# Tuning a minibinder against a bacterial DUF4830 protein

The target is a bacterial protein containing DUF4830, a domain of unknown function, and the sequence here may cover only one domain of it.

Target sequence: MKKFTIMVFAAAAFALASCGKKEDTPTLLPKAADVSQRIDYFASHGWEVEEISEKDILIPNEFSDIYEEYAEMQDKQGLPLRKYSGRNAKLYTYEVKNYSPENMKMLAELLVCDDTAVASMVYSEDGGSIKMPVS

The starting design is a 90-residue minibinder: EKLKDGKTYKLKVRADDSGIEKEAEATLKNRIFEATIKDLPKSDSYTVTVYDKDGTVLEEYELSPLGGNTVQEDKDGNPELRFRDPSSSQ

Co-folded model of the target and the binder:
């Protein structure tokens, strides 16, 4: 015999709490200091990955033009890329093991600054004809 | 002014680490530019300027490895840039 719990969601009621408080205080950010934490970040969003490289980079000073869509993706994921423009960071690249549309090799990236994940994306190996958020 | 798919443009590519600039031509295909740039040094970021046929600057991008825009080497060791035109992504 199965027991059911019927749930009713509350629609629409919420936006009222947005008095702007959230913008001033960084939320809890994913910790990504070591390999295990980085792999766990992807796994928590359903991606099985293998870390294949790391590289020191300088985060662009401007996110207009070519990077605006990328920066918006990070905003929607709650990742603070825009606050780290011009900073030195580490870019980790991954092979995605559990998603290969049309046998296309998929990669992922995680940008880490101050031991914190500040950007992430899954993309096709062909230079990103497919690009999607991690979360 | 948006760039047109299927059209060839002149590019100037600067390796930002060294300041070395090279010119190339690339055709915009499926909103992606792809260009092999002979003798361009490896750099952490590149500045790409796109010109029309009259020499007017149409677009300028700052490229880094972020966002799947990469510099890779072809079989002969020449850098190959591959990046999406952002003007189509609104």
């Amino acid at each position: 015999m199965k027991k059911f719990t019927i749930m009713v969601f509350a629609a629409a009621a919420f936006a009222l709490a947005s008095c702007g408080k959230k913008e001033d205080t960084p939320t809890l950010l994913p910790k990504a200091a070591d390999v295990s934490q980085r792999i766990d970040y992807f796994a928590s969003h359903g991606w099985e990955v293998e870390e294949i490289s790391e590289k020191d980079i300088l985060i662009p000073n401007e996110f207009s033009d070519i990077y605006e869509e990328y920066a918006e993706m990070q905003d929607k994921q709650g990742l603070p890329l825009r606050k780290y423009s011009g900073r030195n960071a580490k870019l980790y690249t991954y092979e995605v093991k559990n998603y290969s549309p049309e046998n296309m090799k998929m990669l992922a990236e995680l940008l880490v600054c101050d031991d914190t994940a500040v950007a992430s994306m899954v993309y096709s190996e062909d230079g990103g004809s497919i690009k999607m958020p991690v979360s | 002014e948006k760039l047109k798919d299927g059209k060839t443009y002149k590019l100037k590519v600067r390796a930002d680490d060294s300041g070395i600039e090279k010119e190339a031509e690339a055709t915009l295909k499926n909103r992606i530019f792809e260009a092999t740039i002979k003798d361009l040094p490896k750099s952490d970021s590149y500045t790409v300027t796109v010109y029309d046929k009259d020499g007017t600057v149409l677009e300028e991008y700052e490229l880094s490895p972020l966002g799947g825009n990469t510099v890779q080497e072809d079989k002969d060791g020449n850098p190959e840039l591959r990046f999406r035109d952002p003007s189509s992504s609104q």

The site on the target combines helical Ile66, Tyr67 and Tyr70, strand residues including Lys55, Ile57, Leu91, Glu109 and Lys131, and a loop from Glu125 to Ser129. All structures here are computer models of the complex, and the binding outcomes are predicted from them rather than measured.

Each trial is compared with the parent, the best design so far. Mutations are always in the binder.

## The binder's contact loop and nearby strands

Trial 1 makes Glu62→Leu and Arg82→Asn. Glu62 grazes target Ile66 and Tyr67, while Arg82 hydrogen-bonds to the backbone of target Asp126. In terms of binding, the pair is predicted to make the binder inferior to the parent. The model cannot place the variant reliably. Asparagine may be too short to reach the target loop, though the lost charge at 62 could also matter.

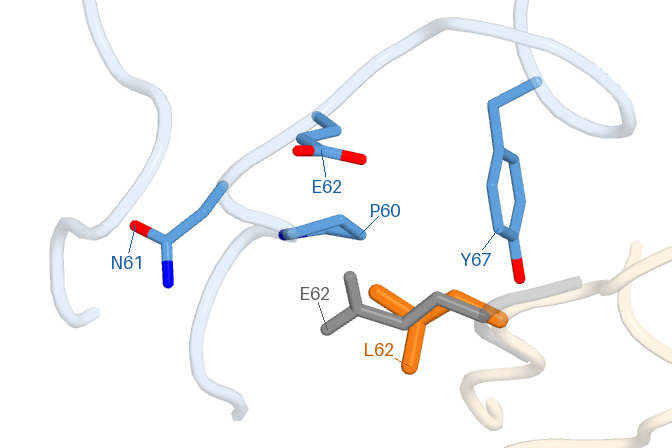
Glu62→Leu laid onto the parent's pose near target Pro60, Asn61 and Tyr67, with the old side chain gray, the new one orange and target residues blue. In every panel, a dashed line is a polar contact in that particular model; the text counts only contacts that most of the models share.

Trial 2 makes Gly67→Tyr and Asn69→Lys. The backbone of Gly67 hydrogen-bonds to target Glu109 and Lys131, and Asn69 brushes target Ile66 and Tyr67. In this binder, the mutations reduce predicted binding. No dependable pose emerges. Glycine allows close approach and unusual backbone angles, and a tyrosine may prevent both.

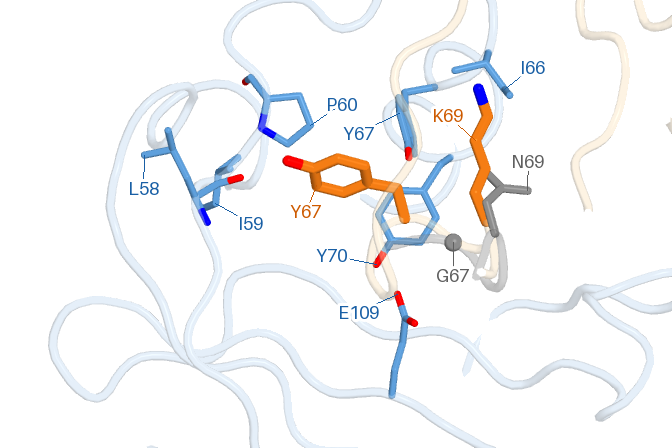
Gly67→Tyr and Asn69→Lys laid onto the parent's pose near target Ile66, Tyr67, Tyr70 and Glu109.

Trial 3 combines Leu66→Lys with Gly67→Trp, again replacing the hydrogen-bonding glycine. Leu66 nestles among target Ile57, Pro60, Tyr67, Tyr70, Leu91 and Leu111. The thing to know about this pair is that it weakens the modelled interaction. The placement is uncertain, and either a charge in that hydrophobic patch or a bulky ring beside it could be responsible.

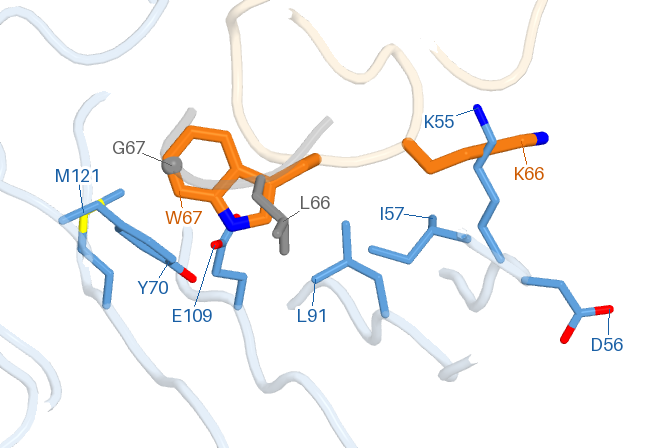
Leu66→Lys and Gly67→Trp laid onto the parent's pose near target Ile57, Tyr70, Leu91 and Glu109.

Trial 4 makes Pro65→Lys and Gly67→Asn. Pro65 rests against target Lys55, and Gly67 bonds to Glu109 and Lys131 as before. Predicted binding after these mutations is weaker, with no trustworthy pose. Even a modest side chain may be too much at 67, but the new lysine could also loosen the loop or repel target Lys55.

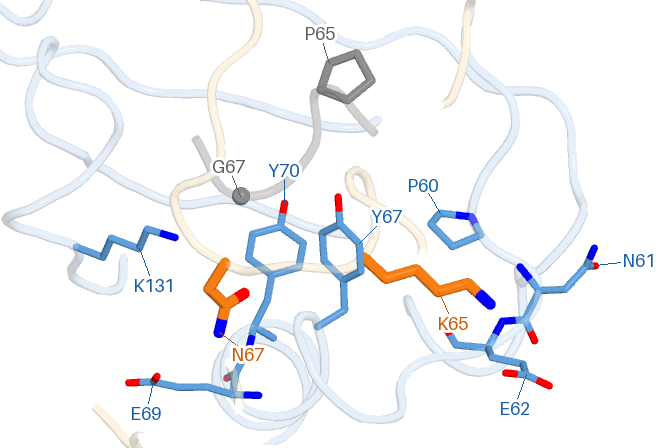
Gly67→Asn and Pro65→Lys laid onto the parent's pose near target Pro60, Tyr67, Tyr70 and Lys131.

## Around the target's strands and hydrophobic patch

Trial 5 makes Ala15→Arg and Gln72→Glu, at two strand positions with no lasting target contact. For binding, the pair is predicted to make the binder superior to the parent. Arg15 stays out of contact, but Glu72 forms a salt bridge with target Lys55. The pose shifts: binder Glu62 gains a hydrogen bond to target Ser64, and binder Arg84, previously near the like-charged target Lys131, now bonds to the backbone of target Asp126 and lies against Gly127. The new charge pair plausibly helps, though its effect is not isolated. Both mutations are carried forward.

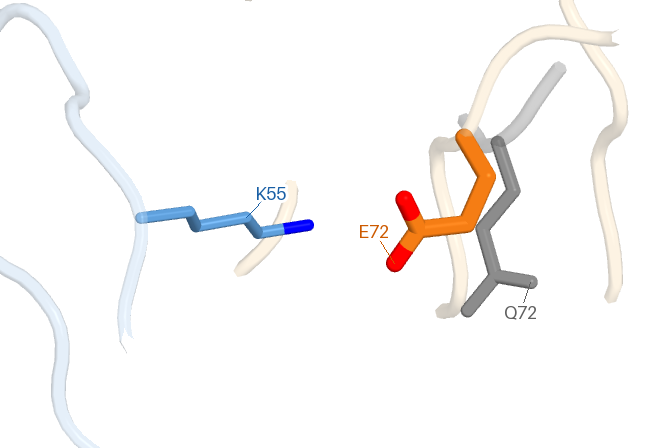
Gln72→Glu beside target Lys55, with the old binder laid onto the new pose.

Trial 6 makes Glu62→Arg and Leu66→Ala. In the new parent, Glu62 hydrogen-bonds to target Ser64, and Leu66 contacts target Tyr67, Tyr70 and Leu91. Here the mutations sharply reduce predicted binding. The complex is not confidently modelled. Alanine probably leaves the hydrophobic patch underfilled, while arginine cannot accept a hydrogen bond as glutamate does.

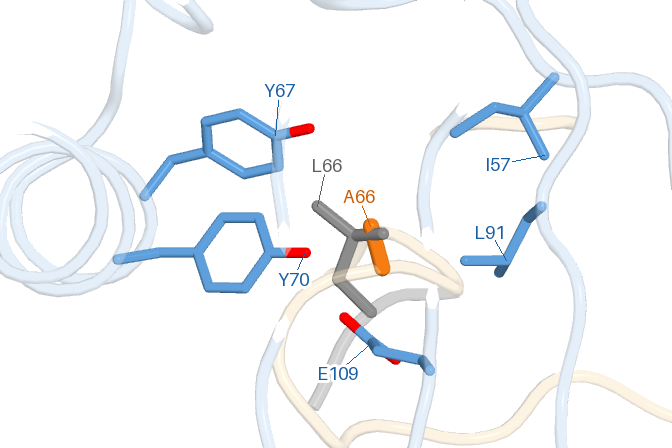
Leu66→Ala among target Ile57, Tyr67, Tyr70 and Leu91.

Trial 7 makes Pro65→Phe and Arg84→His. Pro65 now leans on target Ile57. Arg84 engages target Asp126 through a salt bridge and a backbone hydrogen bond, and lies along Gly127 and Ser129. This pair weakens the computed interaction, and the pose is unresolved. Histidine is shorter than arginine and mostly neutral, so it likely cannot keep the salt bridge, while phenylalanine may disturb the binder's loop.

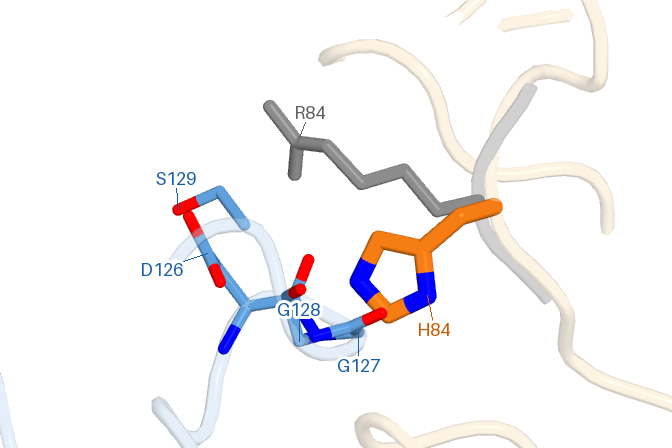
Arg84→His laid onto the parent's pose beside target Asp126, Gly127, Gly128 and Ser129.

Trial 8 makes Leu66→Trp and Val71→Thr. Leu66 sits against target Tyr67, Tyr70 and Leu91, and the backbone of Val71 hydrogen-bonds to target Lys55. Binding afterward is expected to be weaker. No convincing arrangement is found. Threonine retains valine's shape and backbone groups, so an oversized tryptophan is the likelier cause, although added polarity at 71 may contribute.

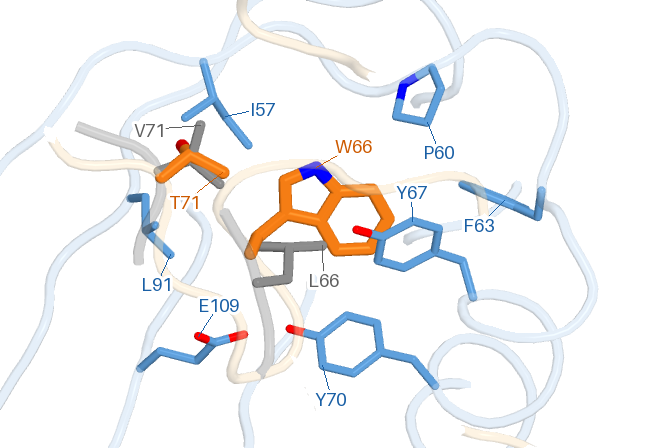
Leu66→Trp and Val71→Thr, shown with target Ile57, Tyr67, Tyr70 and Leu91.

Trial 9 makes Gly68→Phe and Arg84→Glu. Gly68 lightly contacts target Glu109, Tyr123 and Gly127, and Arg84 pairs with target Asp126. As a ligand for this target, the variant is predicted to be far inferior to the parent. Its position cannot be pinned down. Glutamate would face a like charge in Asp126, and phenylalanine may crowd the space around 68.

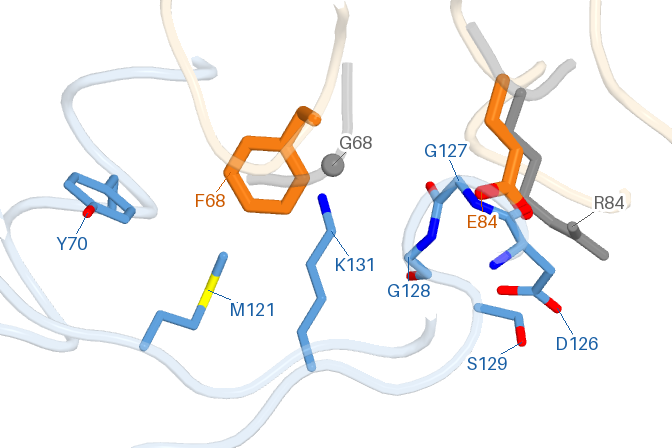
Arg84→Glu and Gly68→Phe laid onto the parent's pose near target Met121, Asp126, Gly127 and Lys131.

Trial 10 makes Asp44→Val and Leu66→Asp. Asp44, in another binder loop, touches target Leu58, while Leu66 meets target Tyr67, Tyr70 and Leu91. In this binder, the pair greatly reduces expected binding. The model settles on no clear pose. Burying a carboxylate among hydrophobic groups, near target Glu109, is probably costly, and the valine's share is unknown.

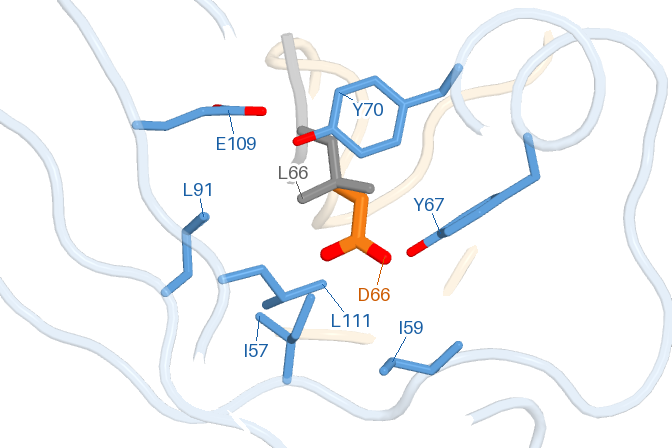
Leu66→Asp laid onto the parent's pose among target Ile57, Tyr67, Tyr70, Leu91 and Glu109.

## Target Tyr67 and the Asp126 loop

Trial 11 makes Ile32→Val and Ser64→Val. Ile32, on a strand, rests against target Asp126, and binder Ser64 lies against target Tyr67. The point to note is that this pair greatly strengthens the predicted interaction. Each valine keeps its predecessor's partner, so the contacts alone do not explain the gain. A nonpolar side chain at 64 may suit the tyrosine ring better, but the trimming at 32 could count too. Both valines join the parent.

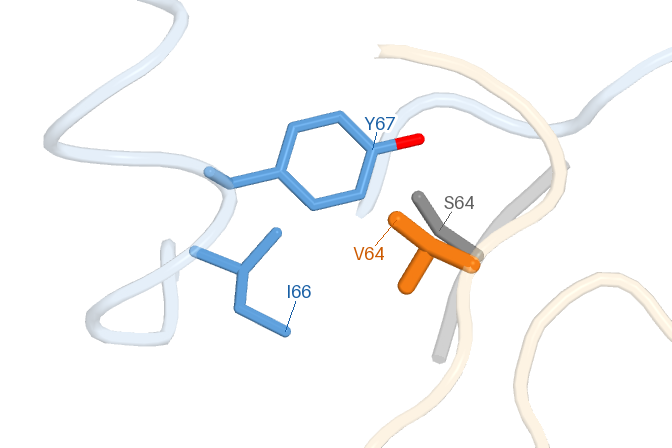
Ser64→Val next to target Ile66 and Tyr67.

Trial 12 makes Glu72→Asp and Arg84→Leu, replacing the salt-bridge partners of target Lys55 and Asp126, respectively. Modelled binding after these mutations is weaker. Asp72 preserves its salt bridge, whereas Leu84 lies along target Gly127, Gly128 and Ser129 without bonding to Asp126. Binder Asn69 gains a hydrogen bond to the backbone of target Gly127, and binder Gly67 loses its bond to target Lys131. Nonpolar contact seems a poor substitute for arginine's charge and hydrogen bonding.

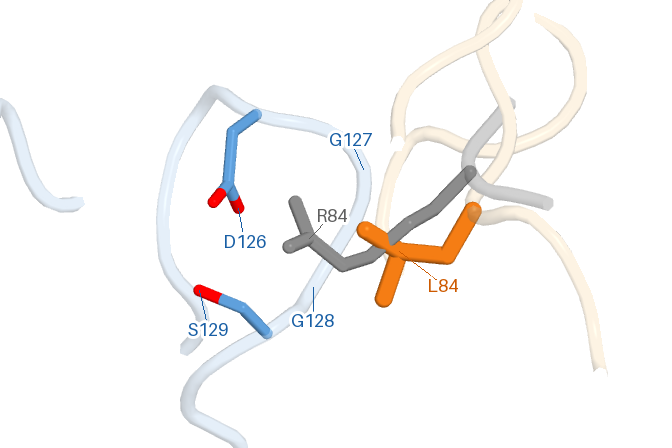
Arg84→Leu beside target Asp126, Gly127, Gly128 and Ser129.

Trial 13 makes Leu66→Asp and Arg82→Leu. In this parent, Leu66 contacts target Ile57, Tyr67 and Tyr70, and Arg82 hydrogen-bonds to the backbone of target Glu125. In binding terms, the pair is predicted to leave the binder far inferior to the parent. No credible pose results. Aspartate at 66 has now fared badly alongside different mutations, suggesting that the patch disfavors it, and leucine at 82 has no side-chain donor to offer.

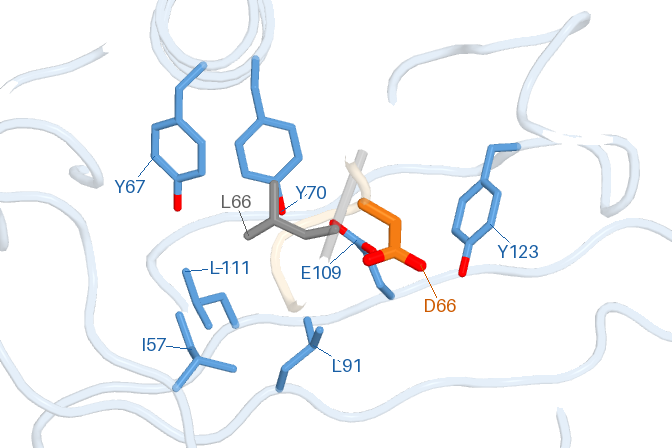
Leu66→Asp among target Ile57, Tyr67, Tyr70, Leu91 and Leu111.

Trial 14 makes Pro65→Ala and Arg84→Pro. Pro65 sits against target Ile57, and Arg84 holds target Asp126. These mutations cut predicted binding steeply. Ala65 only skims target Ile57 and Leu91, and Pro84 keeps just target Gly127. In the shifted pose, binder Val32 leaves target Asp126, and binder Asp44 trades target Ile57 and its hydrogen bond to the Leu58 backbone for contact with Pro60. Losing the arginine may let the binder slide, and proline could also distort its strand.

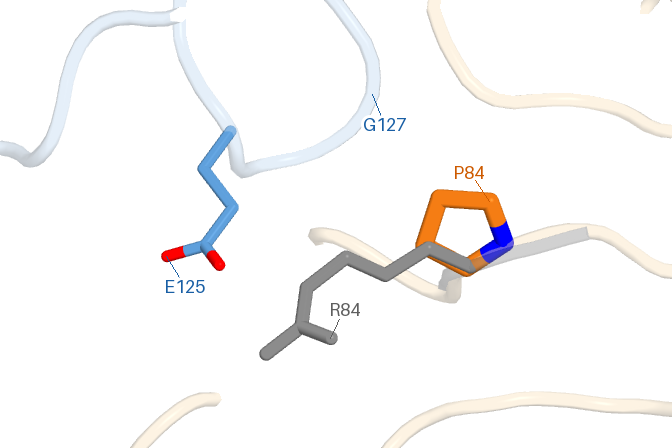
Arg84→Pro near target Glu125 and Gly127, with the old binder laid onto the new pose.

Trial 15 makes Glu62→Gln and Arg84→Met. Glu62 hydrogen-bonds to target Ser64 and touches target Ile66, while Arg84 pairs with target Asp126. The main finding is a greatly weakened interaction in the model. Gln62 moves to target Pro60, and Met84 makes only glancing contacts with target Ile66, Gly127, Gly128 and Lys131. The pose shifts, bringing binder Tyr61 onto target Ile66 and giving binder Val64 contact with target Pro60 and a backbone hydrogen bond to Tyr67. Binder Val32 and Asp44 lose the same contacts as in trial 14. Both replacements are neutral and roughly the original size, which suggests that one or both charged groups hold the binder in register.

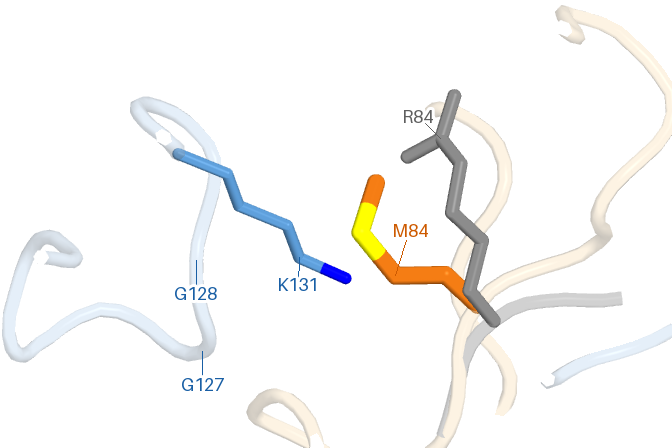
Arg84→Met near target Gly127, Gly128 and Lys131, with the old binder laid onto the new pose.

## Binder positions 65 to 71 and their surroundings

Trial 16 makes Tyr51→Leu and Leu66→Ile. Tyr51, on a strand, has no persistent target contact, and Leu66 meets target Ile57, Tyr67 and Tyr70. Computed binding after this pair is stronger. Leu51 also stays clear of the target, while binder Ile66 keeps both tyrosines and exchanges Ile57 for Leu91. Isoleucine's different branching may fit the patch better, but the contacts change little, and Leu51 could act through the binder's fold. This variant becomes the parent.

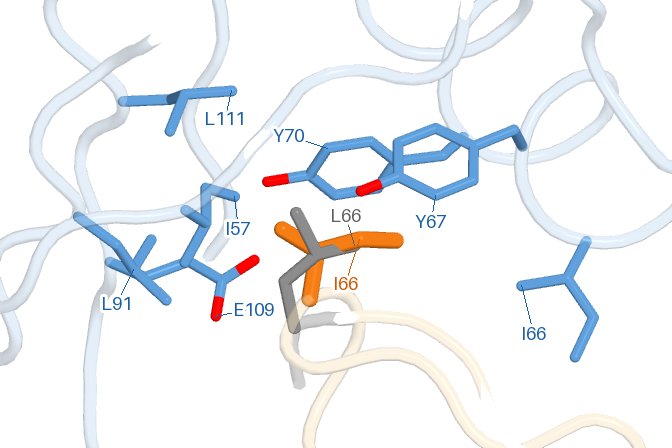
Leu66→Ile among target Ile57, Tyr67, Tyr70 and Leu91.

Trial 17 makes Gly68→Asp and Val71→Ser. Gly68 brushes target Glu109, Met121, Tyr123 and Gly127, and Val71 bonds through its backbone to target Lys55. For binding the target, the variant is predicted to be far inferior to the parent. Its docking is unreliable. As with phenylalanine, there may be no room for a side chain at 68, and this one brings negative charge near target Glu109. Serine may also support the strand less well than valine.

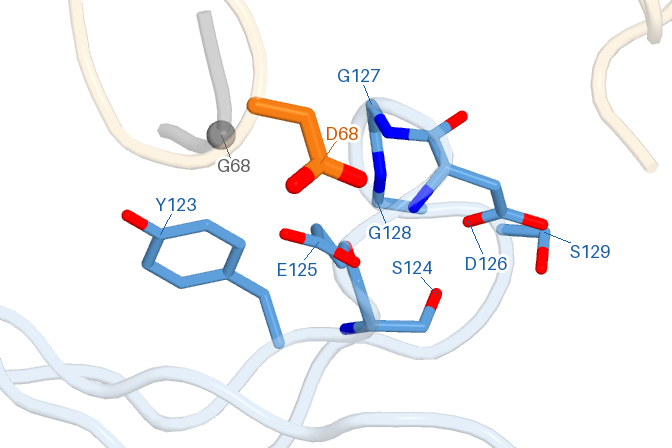
Gly68→Asp laid onto the parent's pose near target Tyr123, Glu125, Asp126 and Gly127.

Trial 18 makes Pro65→Trp and Ile66→Tyr. Pro65 contacts target Ile57, and binder Ile66 lies against target Tyr67, Tyr70 and Leu91. In this binder, the mutations strongly reduce predicted binding. The model offers no firm placement. Adjacent large rings probably overfill the site, consistent with the earlier trials of phenylalanine at 65 and tryptophan at 66.

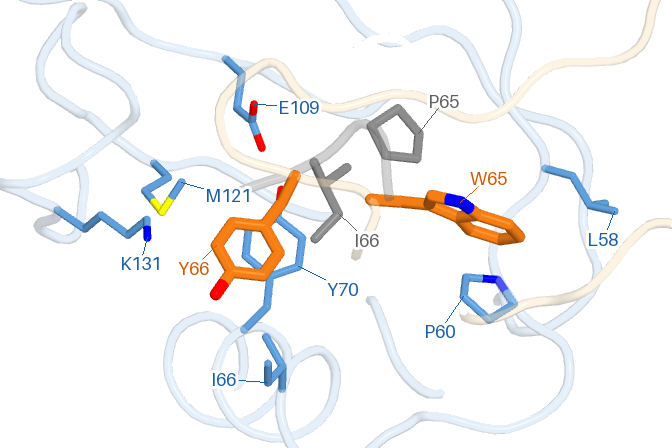
Ile66→Tyr and Pro65→Trp, shown with target Pro60, Ile66, Tyr70 and Glu109.

## What the target wants from a binder

The best design overall comes from trial 16 and carries Ala15→Arg, Ile32→Val, Tyr51→Leu, Ser64→Val, Leu66→Ile and Gln72→Glu. It is predicted to bind far better than the starting design, and its interface is modelled with confidence.

Final sequence: EKLKDGKTYKLKVRRDDSGIEKEAEATLKNRVFEATIKDLPKSDSYTVTVLDKDGTVLEEYELVPIGGNTVEEDKDGNPELRFRDPSSSQ

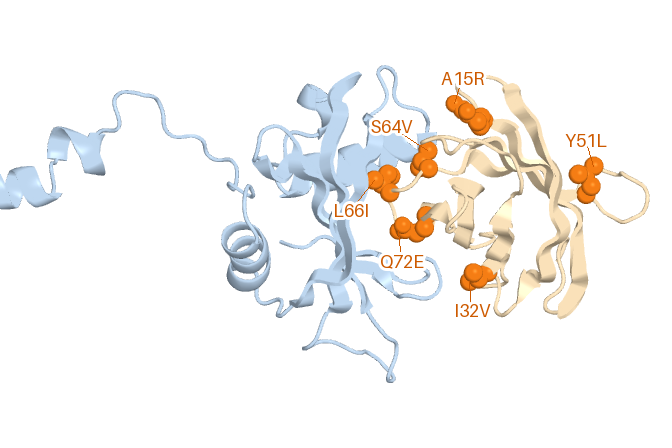
The whole final complex, with the target pale blue, the binder pale orange and side chains that differ from the start as orange spheres.

Because the mutations come in pairs, preferences at single positions are inferences. The predictions favor a compact, nonpolar binder loop: valine at 64 against target Tyr67, proline at 65 against target Ile57, and a medium-sized aliphatic residue, isoleucine or leucine, at 66 against target Tyr67, Tyr70 and Leu91. They favor glycine at 67, whose backbone bonds to target Glu109 and Lys131, and glycine again at 68.

Around that loop, the models prefer arginine at 84 for target Asp126, arginine at 82 for the backbone of target Glu125, and glutamate at 62 for target Ser64. Binder Val32 rests on target Asp126, while binder Asp44 and Val71 hydrogen-bond to target Leu58 and Lys55, respectively. An acidic residue at 72 may help, although its salt bridge to Lys55 is not among the final design's steady contacts.

The predictions argue against charged, very small or aromatic residues at 66, against replacing the loop's proline or either glycine, and against removing or reversing the charges at 62, 82 and especially 84.